# Designing a minibinder against WtpC

The target is the molybdate/tungstate import ATP-binding protein WtpC from Candidatus Sysuiplasma superficiale.

Target sequence: MGGRETIRAQCIARLGEFTLNAGIEDGGLIHLTGPNGSGKTTFLLCLAGHREMDNGFIQYNGMDLTQSPPAGRKFVYIDHNSAFLHMDVERHIRWALHSSIGEDYVNAVVRDLGINFSGKVRDMSLGQRTRTAIATAILSNPNALLIDEALSGVNDRADFLGKLGEMAARQGFDVVFVTHDESDSDVADHHYSMKEGRATRIR

Starting binder: MSLKEKLKELAKQGKTAKDIIEELAEFIKTEKDRELVRDVYFEFMGSSESKKVIKVPGEDVEVTIKINDN

Backbone model:
Amino acid sequence: MGGRETIRAQCIARLGEFTLNAGIEDGGLIHLTGPNGSGKTTFLLCLAGHREMDNGFIQYNGMDLTQSPPAGRKFVYIDHNSAFLHMDVERHIRWALHSSIGEDYVNAVVRDLGINFSGKVRDMSLGQRTRTAIATAILSNPNALLIDEALSGVNDRADFLGKLGEMAARQGFDVVFVTHDESDSDVADHHYSMKEGRATRIR
Amino acid sequence: MSLKEKLKELAKQGKTAKDIIEELAEFIKTEKDRELVRDVYFEFMGSSESKKVIKVPGEDVEVTIKINDN
Repeated sequence: MGGRETIRAQCIARLGEFTLNAGIEDGGLIHLTGPNGSGKTTFLLCLAGHREMDNGFIQYNGMDLTQSPPAGRKFVYIDHNSAFLHMDVERHIRWALHSSIGEDYVNAVVRDLGINFSGKVRDMSLGQRTRTAIATAILSNPNALLIDEALSGVNDRADFLGKLGEMAARQGFDVVFVTHDESDSDVADHHYSMKEGRATRIR
Repeated sequence: MSLKEKLKELAKQGKTAKDIIEELAEFIKTEKDRELVRDVYFEFMGSSESKKVIKVPGEDVEVTIKINDN
């Protein structure tokens, strides 16, 4: 159940003639959709603190993060380039391991994310790299994961997202994920659609 | 050489945040070491900037870390 960990944000940023003015107020597994150029990436980067906002606010469980640097927010941004290609898979998933996380849970994450492969990350498929990058992020004990179109190579995406949502609820973090397939909202707790820099809660 | 000193050395060499994380991960010995590398991870992975300044925990000094080669 993700209602306890709530992101409440309104991000305003001007990029030339484009204006982002998008907000969310939900927790759990949140699907963000919209056409290319609608502002999805800009919105995620603003949430993470990787893009400066012109105005707005960002709160997590009532804590004001608006002026916090990314390290103070722990909203991990993940795209198709997030994997560390020169590590072995084992080291990649464990180097960031938070001291609060025990071996039984590490094993559960590895199993549930389908990490049944080994060797150098550079030799992995795009989907395998994504699973590995997400495992690193989960084991760092984040407040949220912001997954930006990094799931296209993941087989059986509905199952993967279902498992991710269960881990998020159990561990206590939120997930905002962007994909091109609106049917991915079927497994999500909430769904927002973006158009021309604005986000509308669908569900 | 401490992990903090290695971090400062790699940043001075112009290594990117990603390269720094990959090199430092092999030298993590303590939870304090791991916290430092996690902070670099949180602070720099996803940034569109070319460089960013970070204060080294427990130090009076700041380091500039290259994020992208651009």

All structures and effects described here come from computation, not from experiment.

## Along the binder's contact helices

Problem: Would E31->P make the binder better?

Solution: Probably not; it looks unchanged. E31, in the binder's helix 3, rests against target S99, while proline makes no lasting contact. Binder E22 picks up target M87. The S99 contact seems dispensable here, and the starting design remains the parent sequence.

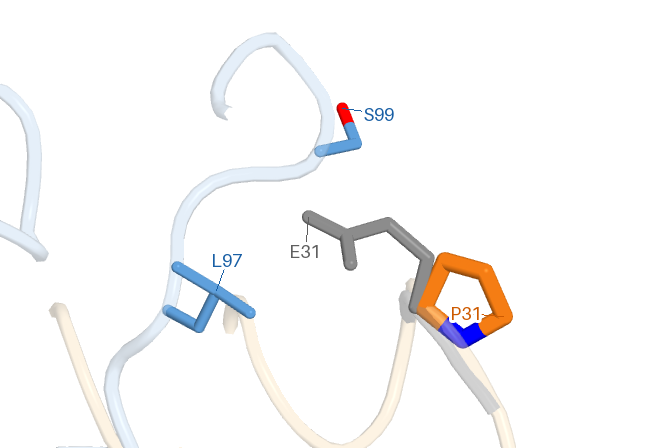
E31->P near target L97 and S99, with the old side chain gray, the new one orange and target residues blue. Each close-up shows one of several predicted models, with close polar atoms joined by dashes; the text goes by what most predictions agree on, which may be fewer bonds.

Problem: Do K18->L and E31->Q together improve complementarity with the target?

Solution: No, predicted binding worsens. K18, in helix 2, lies against target F84 and hydrogen-bonds to the backbone of target N81 and A83. Leucine keeps the packing but cannot form those bonds. Q31 still meets target S99, while binder F42 loses target S140. Either substitution could be responsible.

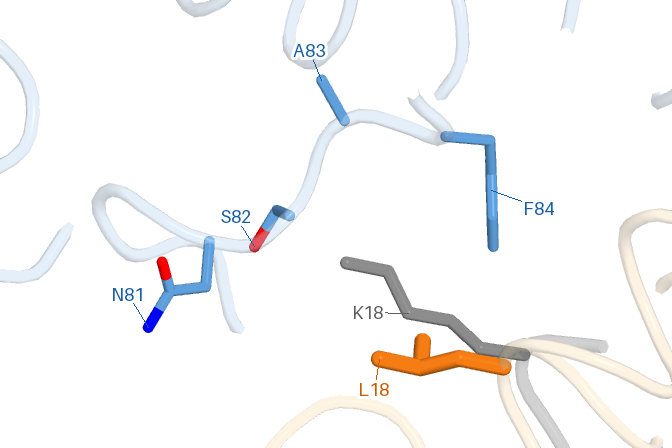
K18->L beside target N81, S82, A83 and F84.

Problem: Is E43->M expected to be affinity-enhancing or affinity-reducing?

Solution: It is expected to be neither. E43, at the end of helix 3, touches target P70 and hydrogen-bonds to the backbone of target A71. Methionine gives up the bond and spreads over target P69, P70 and A71, apparently an even trade. The parent sequence stays.

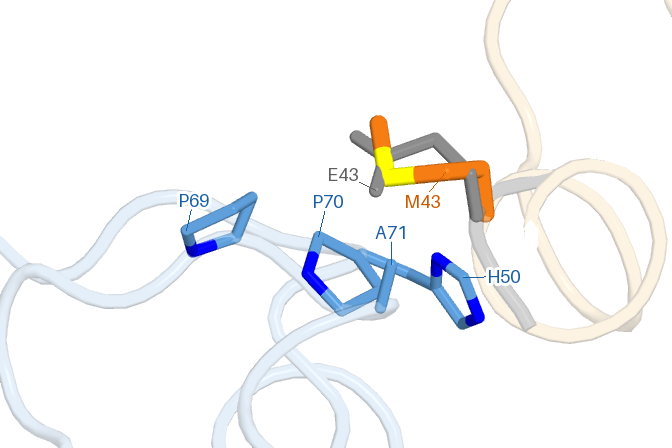
E43->M with target H50, P69, P70 and A71.

Problem: Is the candidate with Y41->L and E43->W a stronger binder?

Solution: No, it is predicted to be far weaker, and no reliable complex emerges. In the parent sequence, Y41 of helix 3 sits among target V76, F84 and W95. Leucine may be too small for that hydrophobic patch, or tryptophan too bulky beside target P70 and A71.

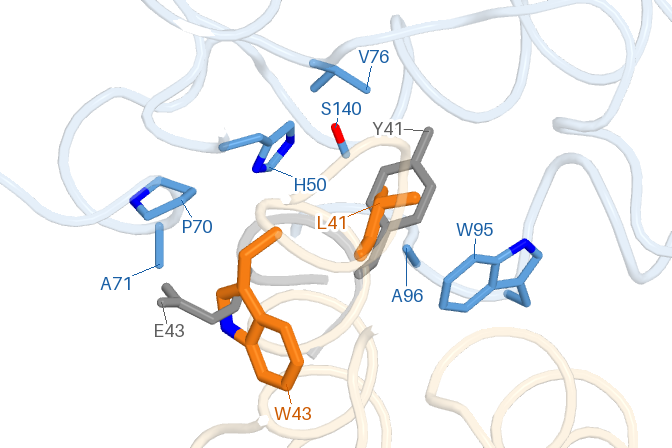
Y41->L and E43->W with target H50, P70, A71, V76, W95, A96 and S140.

## Helix 2 against target F84

Problem: Would K18->S make the binder better?

Solution: Probably not; it looks much worse. Serine loses lysine's bonds to target N81 and A83 and only grazes target F84. Despite some new contacts elsewhere, binder A25 and R34 both let go of target W95. Position 18 seems to need a longer side chain.

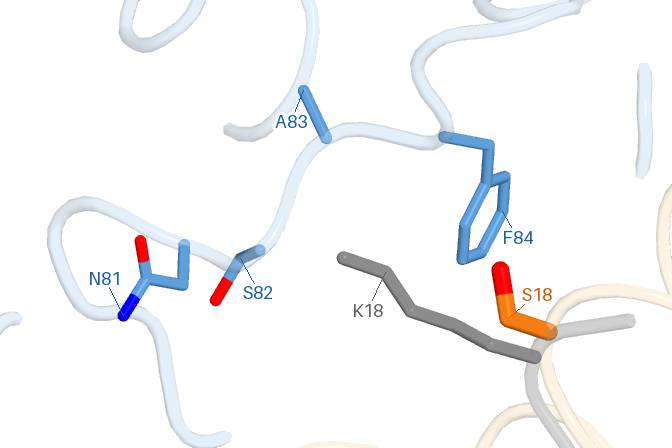
K18->S beside target N81, S82, A83 and F84.

Problem: Do I21->A and E22->F give a better fit to the target?

Solution: No, modelled binding worsens sharply. A21 still touches target F84 and W95, though with less side chain to bury. F22 meets target H86 and M87, but lacks glutamate's contact with target F84 and its bond to the backbone of target L85. New backbone bonds and lost packing on target W95 suggest that helix 2 shifts, though neither substitution can be singled out.

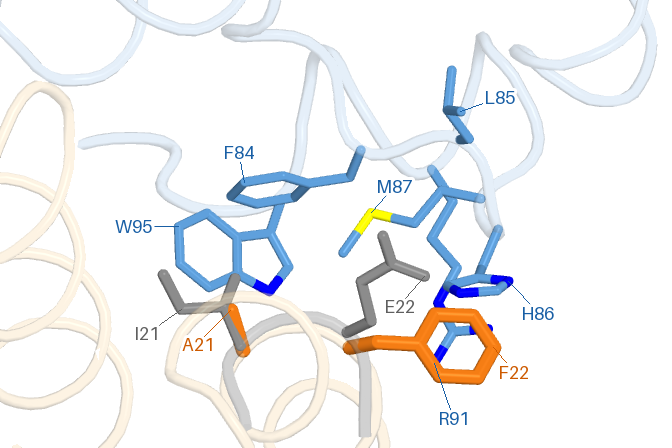
I21->A and E22->F with target F84, L85, H86, M87, R91 and W95.

## Around target W95 and S99

Problem: Are R34->A and D39->L, both in helix 3, expected to raise or lower affinity?

Solution: They are expected to raise it. R34 lies along target W95, A96 and L97 and bonds to the W95 backbone, whereas alanine merely brushes L97. Position 39 only skims target A71 before and after. Elsewhere, binder E22 gains target M87, binder Y41 gains target T136, and binder E31 bonds to the backbone of target S99. Removing the long arginine may let the helices settle, but the pair shares the credit. This candidate becomes the parent sequence.

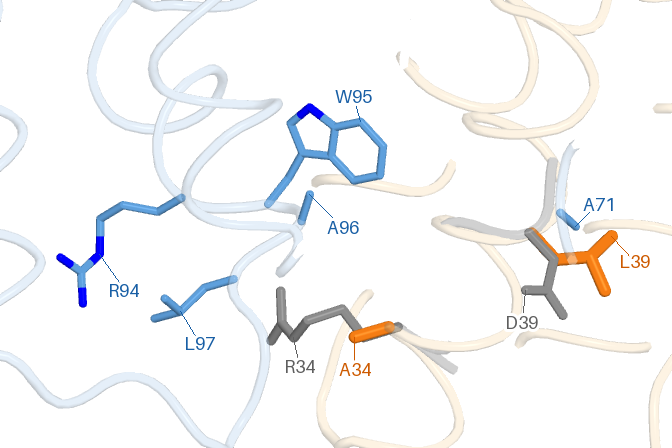
R34->A and D39->L with target A71, R94, W95, A96 and L97.

Problem: Is the A25->F variant a stronger binder?

Solution: No, it is predicted to be much weaker. Both residues face target R91 and W95 from helix 2, but with phenylalanine, binder I28 loses W95, and binder E22 and E31 lose their bonds to the backbone of target H86 and S99. The ring probably crowds a space suited to a methyl group.

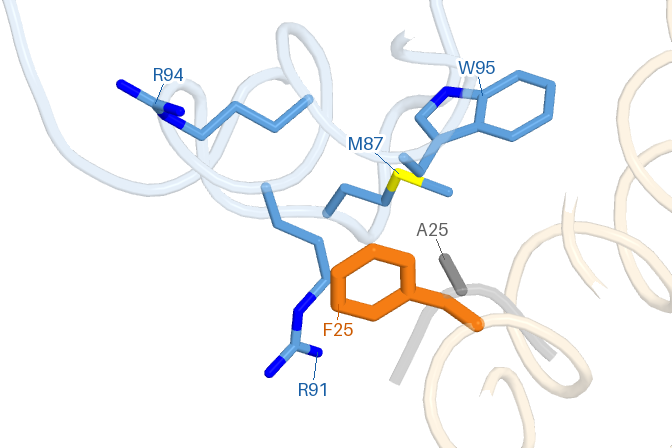
A25->F against target M87, R91, R94 and W95.

Problem: Would E26->Q with E31->Q make the binder better?

Solution: Probably not; it looks worse. Position 26, in helix 2, has little contact with target R91 either way. Q31 stays against target S99 without bonding to its backbone, and binder Y41 loses its bond to target A137. Glutamine cannot pair with arginine as glutamate can, and accepts hydrogen bonds less strongly, so either substitution may contribute.

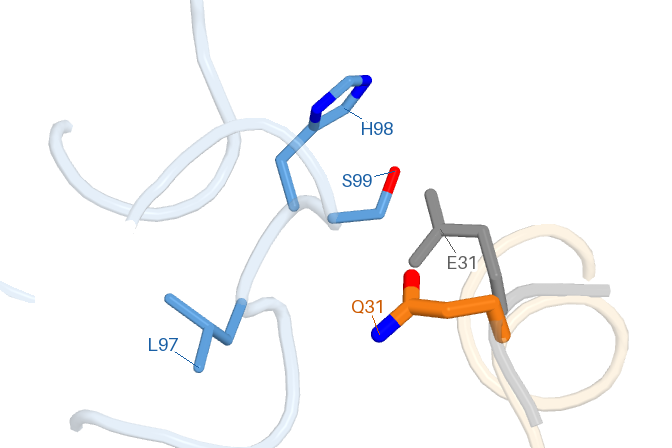
E31->Q near target L97, H98 and S99.

Problem: Does I21->F improve complementarity at the interface?

Solution: No, computed binding falls steeply. Phenylalanine touches target F84 and W95 just as isoleucine does, and binder Y41 even gains contacts. However, binder I28 loses target W95 and binder R38 loses its bond to target A96. The larger ring probably wedges its neighbours out of place.

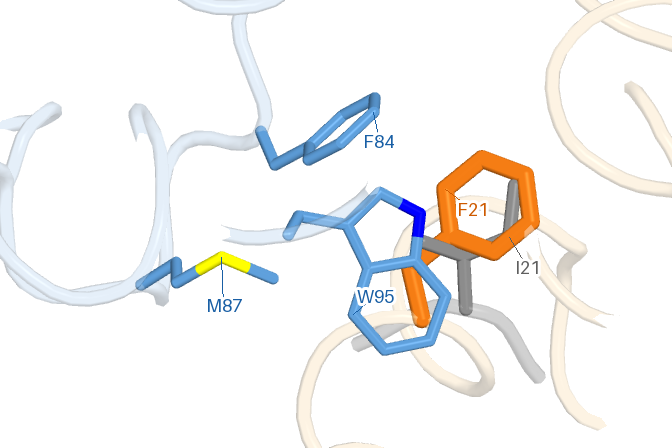
I21->F among target F84, M87 and W95.

## Helix 3 and the segment beyond it

Problem: Are R38->P and S47->D expected to enhance or reduce affinity?

Solution: They are expected to reduce it greatly, leaving no trustworthy pose. R38 bonds to the backbone of target A96 and L97 and lies against target A96, H98 and S140. Proline cannot do this and tends to break helices. It is the likelier cause, since the binder's loop residue S47 only grazes target H50, but the pair leaves this unproven.

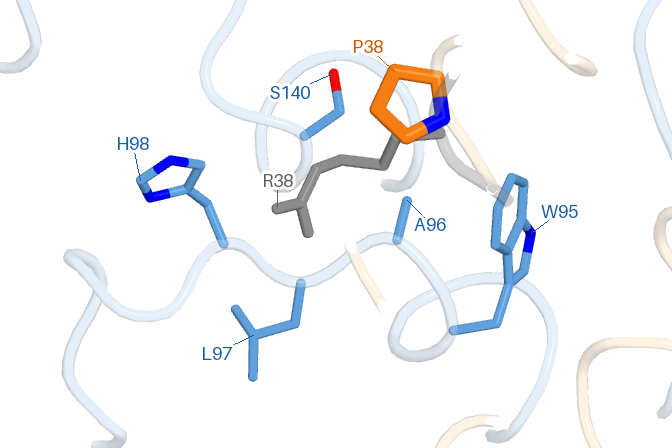
R38->P, laid onto the parent sequence's pose, with target W95, A96, L97, H98 and S140.

Problem: Is the candidate with E31->L and F42->V a stronger binder?

Solution: No, it is predicted to be far weaker, with no dependable placement on the target. Leucine cannot make E31's bond to target S99. F42, in helix 3, spans target A71, K74, V76 and S140, and valine is short and poorly suited to helices. Since position 31 tolerates proline in the starting design, suspicion falls mainly on the missing ring.

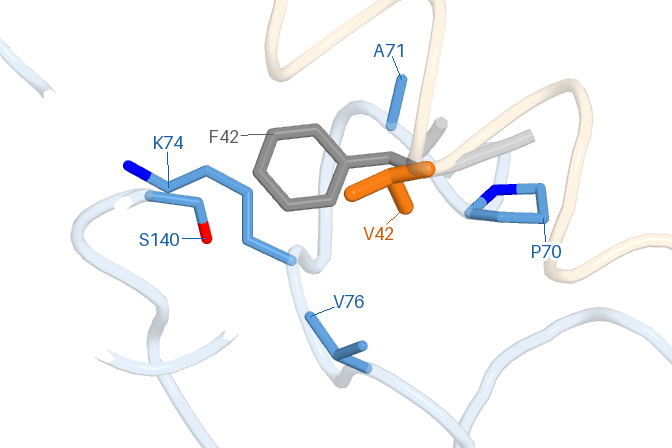
F42->V, laid onto the parent sequence's pose, with target P70, A71, K74, V76 and S140.

Problem: Would E22->Q and G46->Q make the binder better?

Solution: Probably not; the candidate looks worse. Q22 keeps its packing and its bond to the backbone of target H86, but loses the bond to target L85. In the binder's loop, Q46 adds contacts with target H50, Y77 and D79, while binder M45 loses its backbone bond to H50. The new contacts apparently fail to repay the losses.

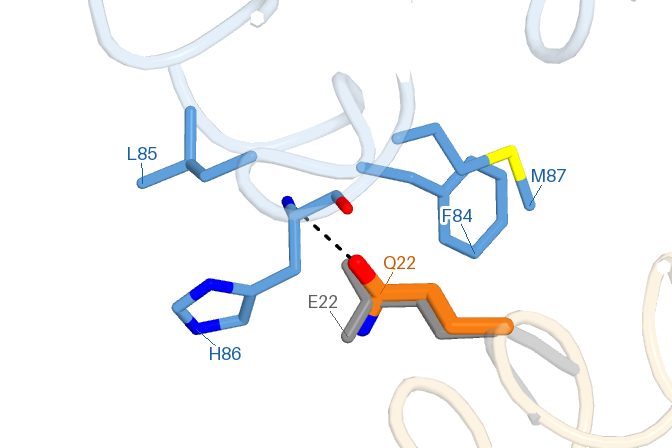
E22->Q beside target F84, L85, H86 and M87.

Problem: Does K52->Y improve the fit to the target?

Solution: No, predicted binding worsens. K52, in the binder's first strand, lightly touches target H50 and P70, and tyrosine finds no steady partner. The distant bond from binder E31 to target S99 also disappears. These contacts do not clearly explain the decline.

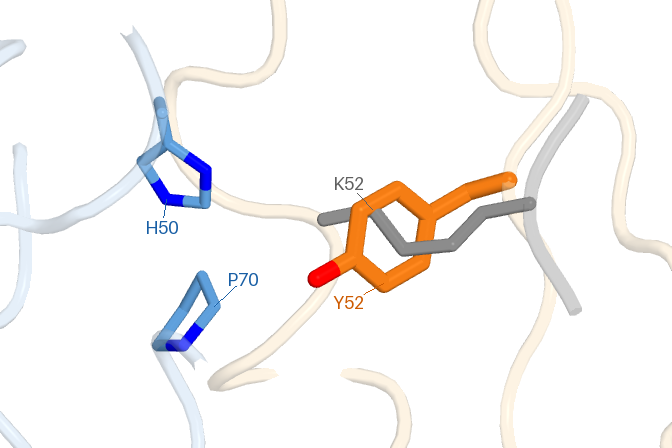
K52->Y near target H50 and P70.

## Facing target A71, F84 and A96

Problem: Is L39->N expected to be affinity-enhancing or affinity-reducing?

Solution: It is expected to be enhancing. Asparagine rests on target A71, which leucine hardly reaches. Further along the binder, F44 gains target F84, M45 gains target V76, and S47 settles on target H50. A compact polar residue may seat the end of helix 3 better. This candidate becomes the parent sequence.

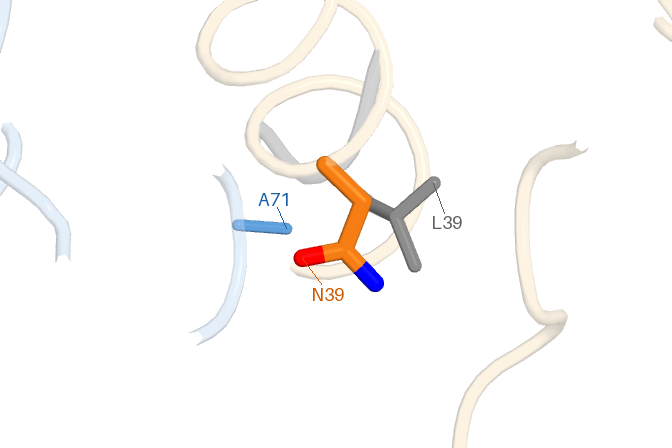
L39->N beside target A71.

Problem: Is the K18->Q variant a stronger binder?

Solution: No, it is predicted to bind about as well. In this parent sequence K18 only packs against target F84, and glutamine does likewise, although binder A25 loses target M87. Reach seems to matter more than charge here. The parent sequence keeps lysine.

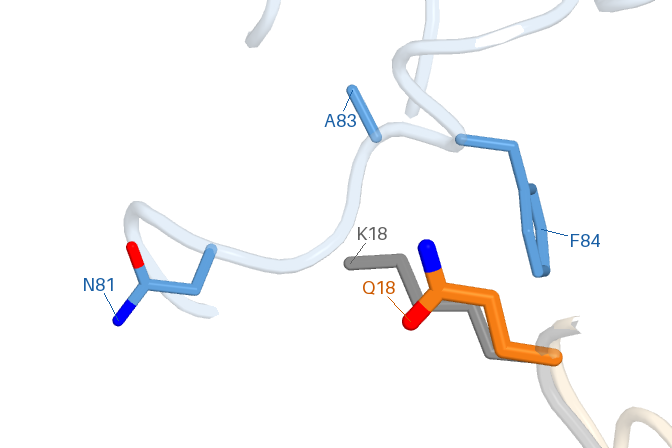
K18->Q with target N81, A83 and F84.

Problem: Would R38->L make the binder better?

Solution: Probably not; it looks much worse. Leucine touches target W95, A96 and S140, but loses target H98 and arginine's bonds to the backbone of target A96 and L97. Binder A25 also loses target M87 and R91. Although binder K18 regains its bonds, hydrophobic packing seems a poor replacement for arginine's reach and hydrogen-bond donors.

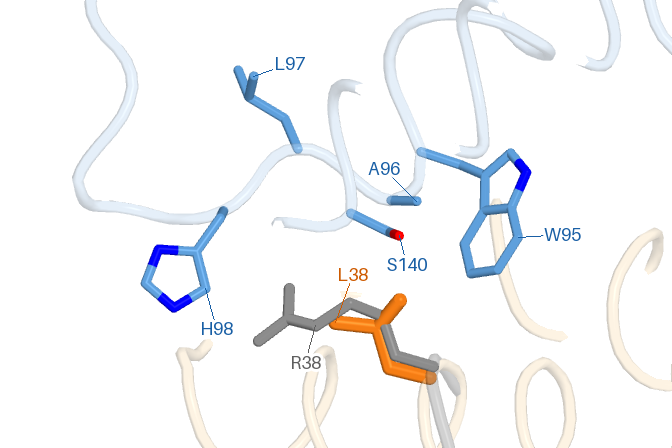
R38->L against target W95, A96, L97, H98 and S140.

## What the target wants from a binder

The best design carries R34->A and D39->N, and is predicted to bind far better than the starting sequence.

Final binder: MSLKEKLKELAKQGKTAKDIIEELAEFIKTEKDAELVRNVYFEFMGSSESKKVIKVPGEDVEVTIKINDN

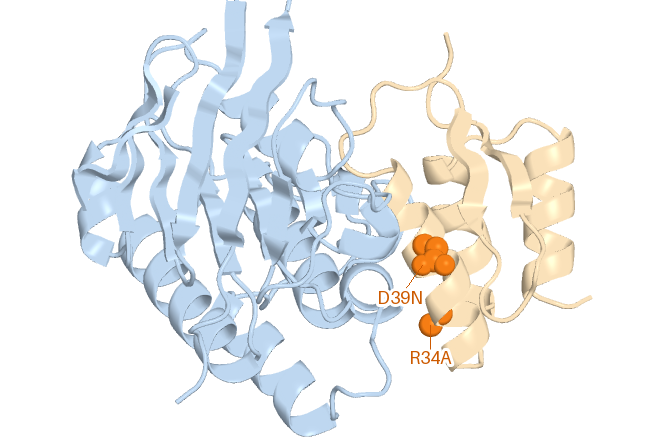
The final complex, with the target pale blue, the binder pale orange and side chains that differ from the start as orange spheres.

The predictions favor closely fitted side chains on target F84 and W95: isoleucine at binder position 21, alanine at 25, and a long, preferably polar residue at 18. They also favor binder R38, which bonds to the backbone of target A96 and L97, and asparagine over leucine at 39, beside target A71.

Evidence from paired substitutions is less direct. It supports the binder's aromatic Y41 and F42 around target V76, E22 against the backbone of target L85 and H86, and alanine at 34. Binder positions 31 and 43 each tolerate a replacement in the starting design, though every candidate with Q31 is predicted to be weaker.

The predictions argue against phenylalanine at binder positions 21 or 25, serine at 18, tyrosine at 52, and any replacement at 38 that gives up arginine's hydrogen bonds.